The binder covers a surface of an N-acetyltransferase domain-containing protein from Gammaproteobacteria where nonpolar side chains from several strands lie beside a helix, bordered by the N-terminus and by polar loops. The binder is a 115-residue nanobody, and each chain is numbered sequentially, with no antibody numbering scheme. All structures and outcomes below are predictions from a structural model, plausible but untested by experiment.

Target sequence: MKAIDLPDGLGLRMETASDRPFISSLFHQVRSHFYLAEQESDYIHQVIDHQLELQTQGYGNQAPNAVSMIILKTGTPIGRIVLDFGNNIAHLLDIALIQEVRNKGYGTSVIQAIQHVAQKQMLPVGLSVEHQNPTAKSLYQTLGFRPVERTATHDFMMWYPIPC

Starting nanobody: EVQLVESGGGLVQAGESLRLSCAASGSISRFLLAGWYRQPPGKQREGVAAILRGDIIVYAESVKGRFAISKANAKNTVYLQMNSLRPEDTAVYYCKVGDDRPGYWGQGTQVTVSS

Predicted complex (target, then binder):
């Protein structure tokens, strides 16, 4: 039996129904820039809620085995991660932290733990980052991810395990 | 296509144990996900425990230390050992397994825990 090992009181657990208010709040925090659009606030709120609904229904054929987990700090929810460990690639489909704990290295620690697990299995890790999120892209580049494909809205980045 | 048969549910009293089984028609050593989910009465389905890529185990907080997920590759079966059951564990329990194709759900097995 193996758990993902995390430092500094960080932990991961499966998402449960009681986490829905936390996840909704987190979803809106991450997408706060949507409210800069020239649209009514209620419409933007509905757009964000719809995106959460689509993500909650799963990723369909693209990531059929995705699992949603809550990131904990000393037992308290501080974020969410969605992972799909595939045959040929592990997809980090989403990661988000509440604003209060950003820039403390917790995101780095979680991603490094995923890289450690993937390294043991010689499995590359992939993720997509929006062009309008240069802070996350810089973090991923520091962690050894490199862009391999660019779309209109996102870069797809890959990290490859190192042969021992 | 993978077919799943859950069994082992039933009516028990709080503090008792049950072992759920999920027999799969395909080899479970190839499954990228093998997990147990539950739907409590009147609520949405939620995750209980999962084995990711055959090796990494994750649990819901409410079941850590009480439930244990395991697999028997030779029997193509995924298990959920449920100890110290509580009334709030009452739910229909579903097995989910998946490879590179969309995952498949079993029909579910009812677990009812009375006080």

Each round mutates the template, meaning the best nanobody so far. Mutated residues always belong to the binder.

## Round 1: positions 32, 59 and 103

Next to the starting template, the variant with leucine 32 to asparagine, tyrosine 59 to asparagine and glycine 103 to alanine is predicted to bind better. In CDR1, Leu32 rests against the target's Gly86 and Asn87, whereas Asn32 hydrogen-bonds to Asn87 and the Phe85 backbone, so an amide may suit this polar edge. Asn59 loses the tyrosine's contact with target Met1 but keeps its backbone bond to Met14, and Ala103 stays peripheral. All three mutations enter the template, their separate contributions unresolved.

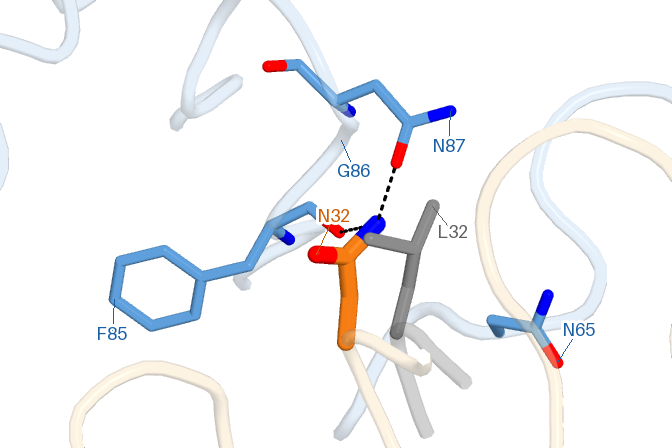
Leucine 32 to asparagine beside target Phe85, Gly86 and Asn87, with the old side chain gray, the new one orange and target residues blue. These views use one predicted model apiece and draw its polar contacts as dashes; some don't hold up in repeat predictions, and the text doesn't count them.

## Round 2: positions 52 and 97

If the binder is given leucine 52 to valine and valine 97 to leucine, it will likely bind far worse. No reliable pose emerges. Leu52 lies against the target's Val67 and Phe85, which a shorter valine may fail to reach, although the change at the peripheral position 97 could also contribute.

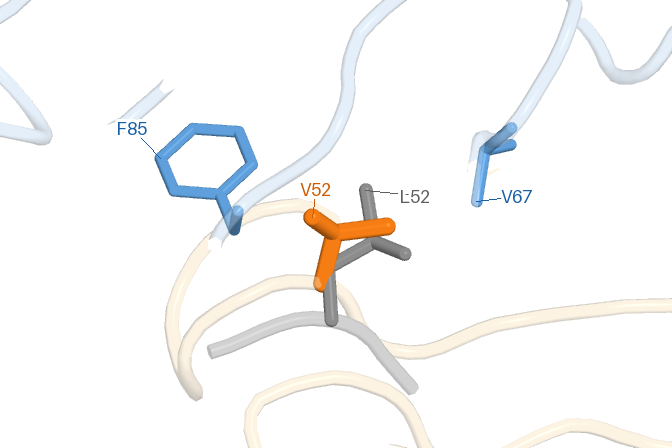
Leucine 52 to valine, with target Val67 and Phe85.

## Round 3: positions 98 and 99

Here glycine 98 to lysine with aspartate 99 to glutamine lowers predicted binding. Unlike the glycine, Lys98 forms a salt bridge with target Asp84 and bonds to the Phe85 backbone, while Gln99 stays marginal. The binder's Asn32 loses its own bond to that backbone, suggesting that the new contacts come at the expense of an existing one.

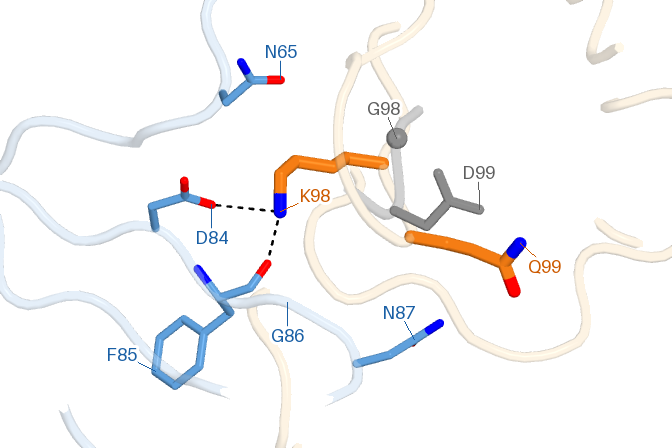
Glycine 98 to lysine and aspartate 99 to glutamine, near target Asn65, Asp84 and Phe85.

## Round 4: positions 52, 53 and 56

Owing to leucine 52 to phenylalanine, arginine 53 to histidine and isoleucine 56 to tyrosine, the modelled complex weakens greatly. The binder cannot be placed with confidence. In the template, Arg53 lies along target Phe85, Gln121 and Leu123 and bonds to the Gly86 and Asn87 backbone. Three new rings may be hard to accommodate in this part of CDR2.

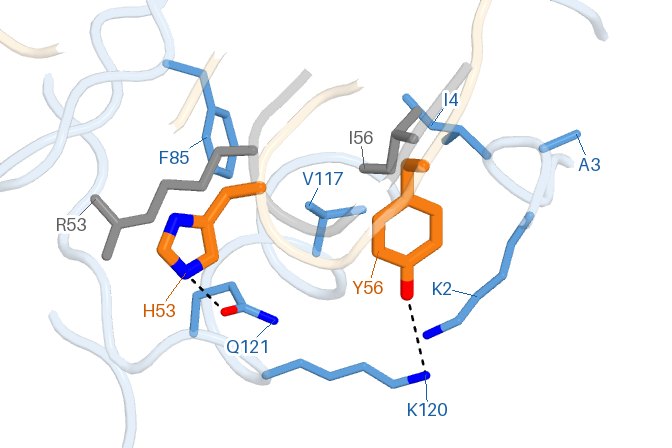
Arginine 53 to histidine and isoleucine 56 to tyrosine, with target Ile4, Phe85, Val117 and Gln121.

## Round 5: positions 54 and 57

Compared with the template, the variant with glycine 54 to threonine and isoleucine 57 to glutamate is expected to bind worse. Position 54 still only grazes target Gln121. Glu57 touches target Met1 and Lys2 but lacks the isoleucine's backbone bond to Lys2, which may loosen the hold on the N-terminus. Binder Asn32 also loses its bond to target Phe85.

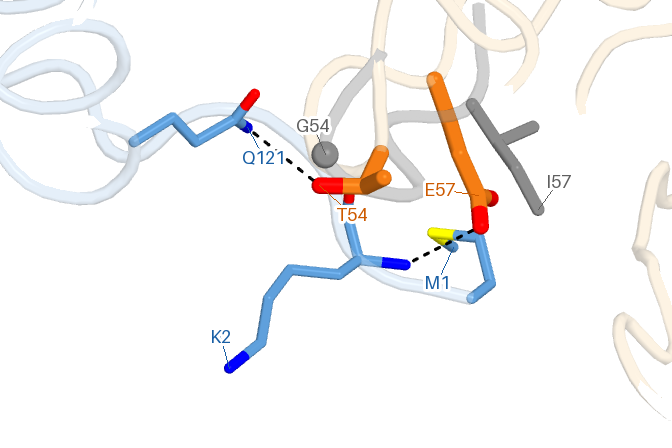
Isoleucine 57 to glutamate and glycine 54 to threonine, with target Met1, Lys2 and Gln121.

## Round 6: positions 53 and 58

Given arginine 53 to glutamate and valine 58 to isoleucine, the nanobody is predicted to bind far worse. Its placement is uncertain. A glutamate side chain cannot donate hydrogen bonds to the target backbone as arginine can, a plausible cause, though the added bulk against target Met14 and Met69 is not tested separately.

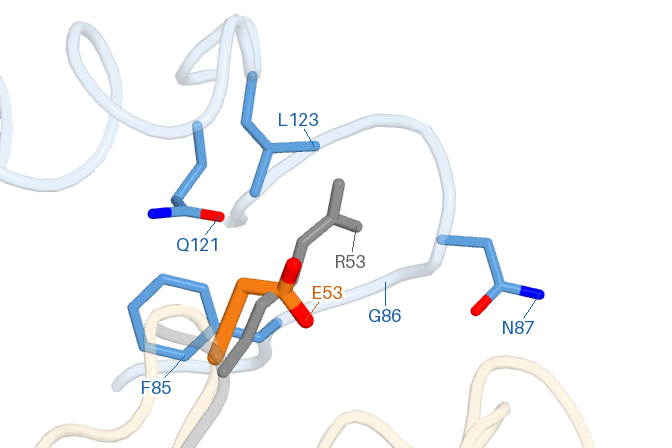
Arginine 53 to glutamate, with target Phe85, Gly86, Asn87 and Gln121.

## Round 7: positions 33 and 102

Here leucine 33 to aspartate with proline 102 to threonine sharply lowers computed binding. Leu33 covers target Asn65 and Val67, whereas Asp33 hardly reaches Asn65, and binder Asp100 loses a bond to target Asn87. Thr102 retains the backbone bond to Asn65, so the likelier cost is replacing nonpolar packing with a charge.

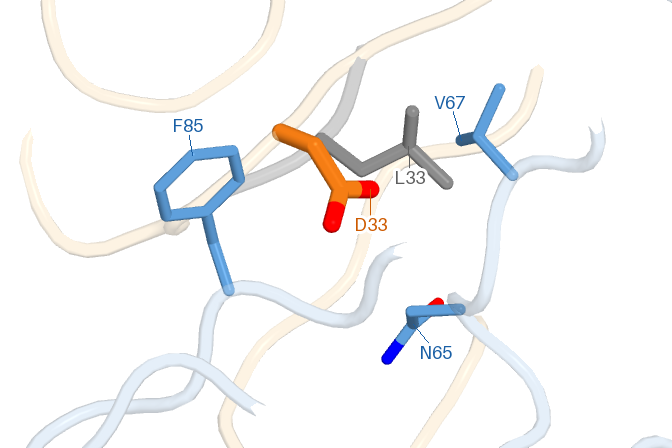
Leucine 33 to aspartate, with target Asn65, Val67 and Phe85.

## Round 8: positions 52 and 53

With leucine 52 to serine and arginine 53 to leucine, the predicted complex becomes much weaker. There is no dependable pose to inspect. Serine offers little nonpolar surface to target Val67 and Phe85, and a leucine side chain cannot bond to the Gly86 loop, so both packing and polar contacts probably suffer.

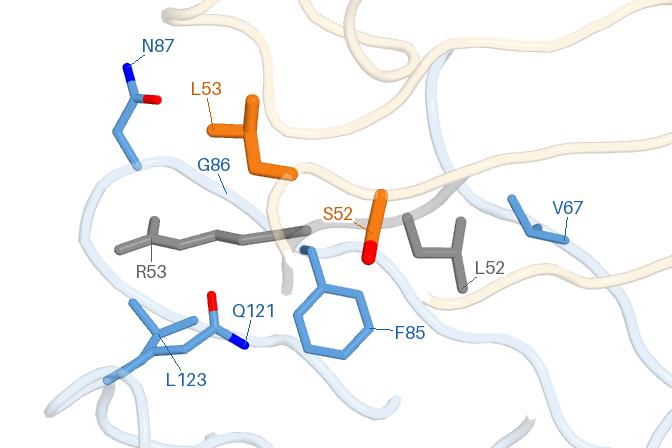
Arginine 53 to leucine and leucine 52 to serine, laid onto the template's pose near target Val67, Phe85 and Gln121.

## Round 9: positions 33, 55 and 56

Next to the template, the variant with leucine 33 to isoleucine, aspartate 55 to phenylalanine and isoleucine 56 to valine binds worse in the model. CDR2 appears to slip by one residue: Phe55 takes over Ile56's contacts with target Ile4 and Val117 and adds Phe85, while Val56 moves to Met1 and Lys2. That shift, or the loss of target Val67 by Ile33, may outweigh the new aromatic packing.

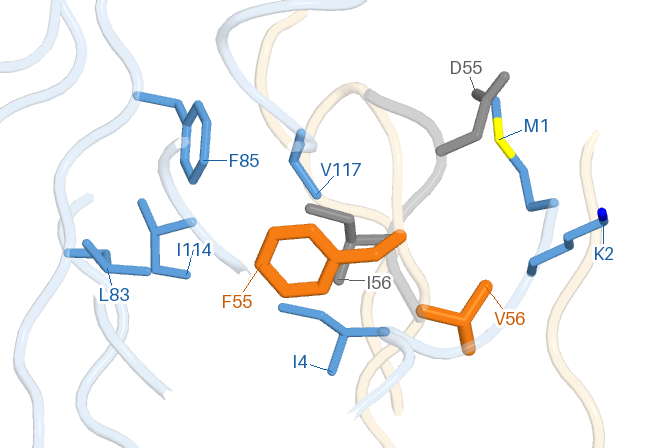
Aspartate 55 to phenylalanine and isoleucine 56 to valine near target Lys2, Ile4 and Phe85, with the old binder laid onto the new pose.

## Round 10: positions 33, 52 and 98

If the binder receives leucine 33 to tyrosine, leucine 52 to proline and glycine 98 to aspartate, it is expected to bind worse. It docks differently, with Tyr33 and Pro52 against target Tyr35, and Asp98 bonded to target Ser41 but near the like-charged Glu40. Losing both leucines that meet target Val67 may undermine the original pose.

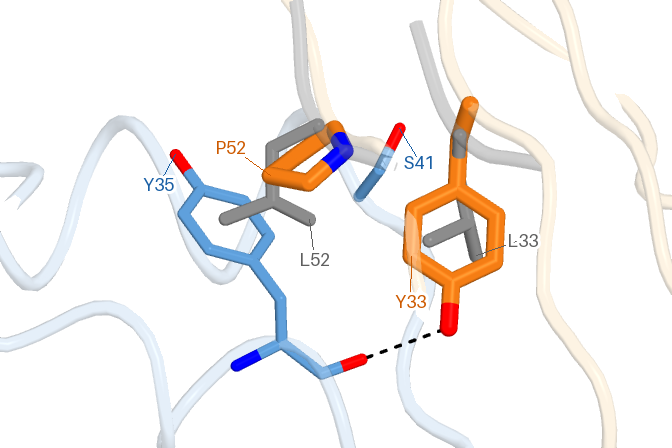
Leucine 33 to tyrosine and leucine 52 to proline near target Tyr35 and Ser41, with the old binder laid onto the new pose.

## Round 11: positions 52 and 101

Here leucine 52 to alanine with arginine 101 to isoleucine greatly lowers predicted binding. The model settles on no convincing arrangement. Arg101 only brushes target Pro64 and Asn65, so lost leucine packing on Val67 and Phe85 is the more natural, though unproven, explanation.

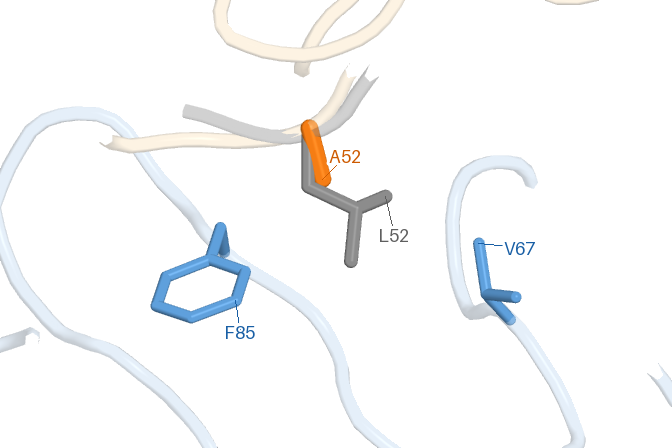
Leucine 52 to alanine, laid onto the template's pose beside target Val67 and Phe85.

## Round 12: positions 32 and 103

Owing to asparagine 32 to phenylalanine and alanine 103 to glycine, the modelled complex weakens markedly. The pose changes, leaving Phe32 against target Tyr35 and Ser41 and Gly103 without a lasting contact. A phenyl ring cannot reproduce the amide's hydrogen bonds to target Phe85 and Asn87, and may be too bulky there.

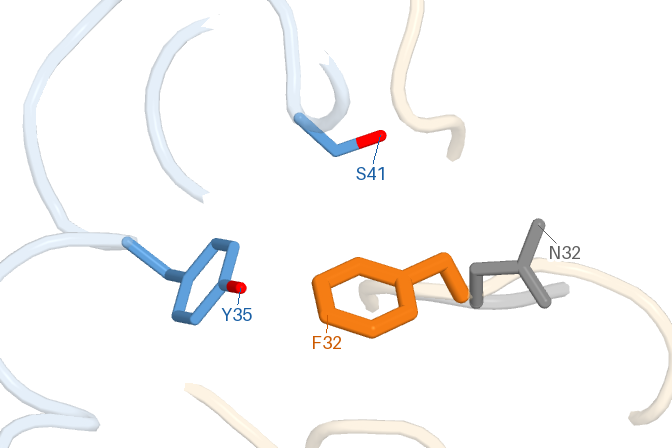
Asparagine 32 to phenylalanine near target Tyr35 and Ser41, with the old binder laid onto the new pose.

## Round 13: positions 58 and 99

Relative to the template, the variant with valine 58 to leucine and aspartate 99 to threonine is predicted to bind better. Leu58 keeps target Met14 and Met69 and, being longer, also reaches the nonpolar Leu12. Where Asp99 scarcely meets the target, Thr99 rests on Asn87 and bonds through its backbone to Asn65. Either gain could matter, and both mutations join the template.

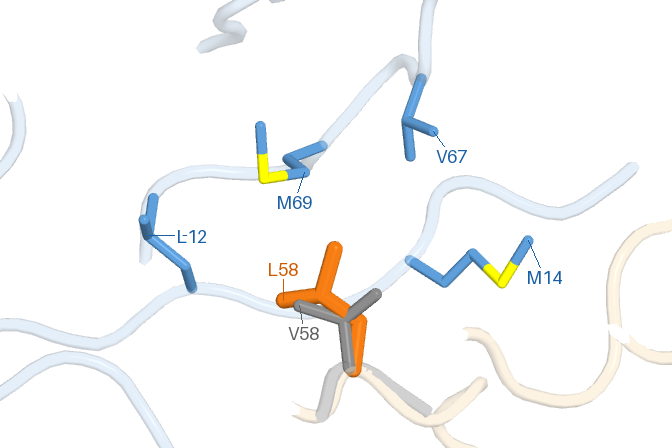
Valine 58 to leucine, with target Leu12, Met14 and Met69.

## Round 14: positions 51 and 59

Given isoleucine 51 to valine and asparagine 59 to phenylalanine, the nanobody is expected to bind about as well as before. Val51 still touches target Met1. Phe59 keeps the backbone bond to target Met14, as tyrosine and asparagine do, suggesting that the side chain matters little here. The template is unchanged.

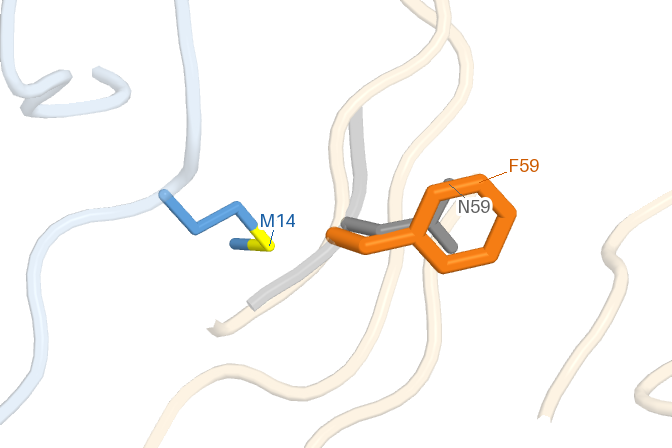
Asparagine 59 to phenylalanine, with target Met14.

## Round 15: positions 54, 56 and 97

Here glycine 54 to asparagine, isoleucine 56 to methionine and valine 97 to tyrosine lower computed binding steeply. No trustworthy pose results, and the contacts do not explain the loss. Of the three original residues, only Ile56 engages the target appreciably, at Ile4 and Val117.

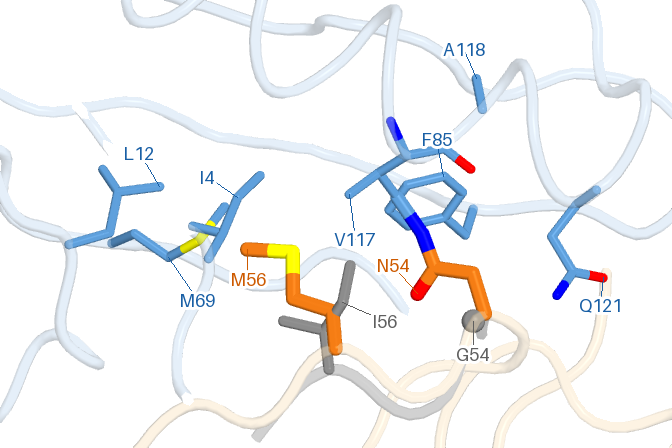
Isoleucine 56 to methionine and glycine 54 to asparagine, with target Ile4, Val117 and Gln121.

## Round 16: positions 52 and 53

With leucine 52 to tyrosine and arginine 53 to histidine, the predicted complex weakens severely. Both new residues bond to the target backbone and still touch Phe85, but His53 does not reach Gln121. In CDR1, Asn32 loses its packing on target Phe85 and its bond to Asn87, and Leu33 leaves target Val67. The rings may make their contacts by displacing neighbours.

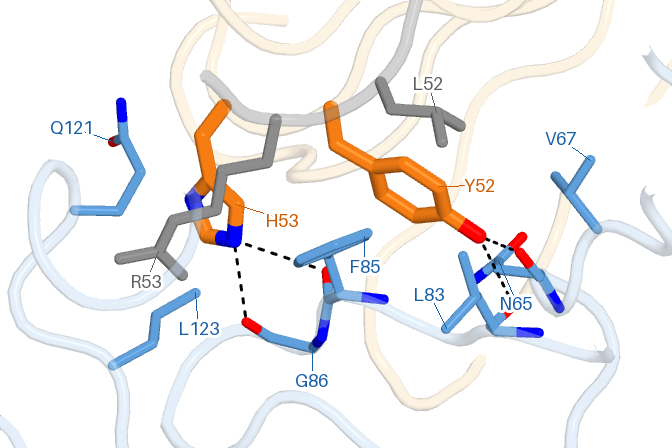
Arginine 53 to histidine and leucine 52 to tyrosine, with target Asn65, Val67, Phe85 and Gln121.

## Round 17: positions 34 and 56

Next to the template, the variant with alanine 34 to leucine and isoleucine 56 to tryptophan is predicted to bind better. Ile56 meets target Ile4 and Val117, whereas Trp56 spreads across Ala3, Ile4, Leu12, Met69, Leu83, Phe85 and Ile114. The broad indole probably fills this hydrophobic pocket more completely. Position 34 makes no stable target contact before or after, though an indirect effect remains possible. Both mutations are kept.

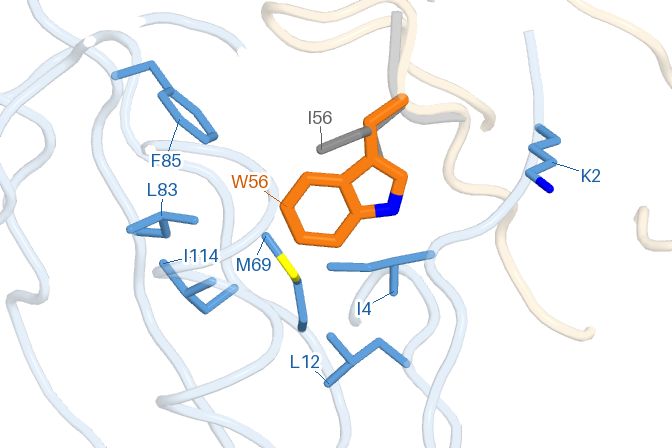
Isoleucine 56 to tryptophan among target Ile4, Leu12, Met69, Leu83, Phe85 and Ile114.

## What the target favors

The round 17 design is the best overall, and is predicted to bind far better than the starting nanobody, with a confidently modelled interface. It carries Asn32, Leu34, Trp56, Leu58, Asn59, Thr99 and Ala103.

Final nanobody: EVQLVESGGGLVQAGESLRLSCAASGSISRFNLLGWYRQPPGKQREGVAAILRGDWILNAESVKGRFAISKANAKNTVYLQMNSLRPEDTAVYYCKVGTDRPAYWGQGTQVTVSS

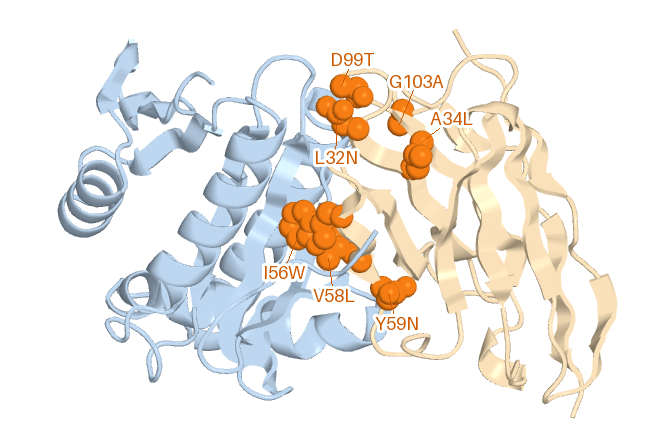
The final complex, with the target pale blue, the binder pale orange and side chains that differ from the start as orange spheres.

Because mutations always come in groups, preferences at single positions are inferences. The predictions favor a hydrophobic CDR2 core, with Leu52 on target Phe85, Trp56 in the adjoining pocket and Leu58 over target Leu12, Met14 and Met69. Tyrosine, valine and methionine at position 56 appear only in poorer variants, so hydrophobicity alone is no guarantee. Beside this core, they favor the long, hydrogen-bonding Arg53 against target Gln121 and the nonpolar Leu33 on target Val67.

At the rim, the predictions favor small, neutral polar side chains, Asn32 and Thr99, along target residues 85 to 87, together with backbone bonds from binder positions 57 and 59 to target Lys2 and Met14. Position 59 appears tolerant of different side chains. The predictions argue against replacing the binder's Leu52 or Arg53, placing a bulky ring at 32, introducing charge at 33, 57 or 98, and gaining contacts that unseat the neighbouring CDR1 residues.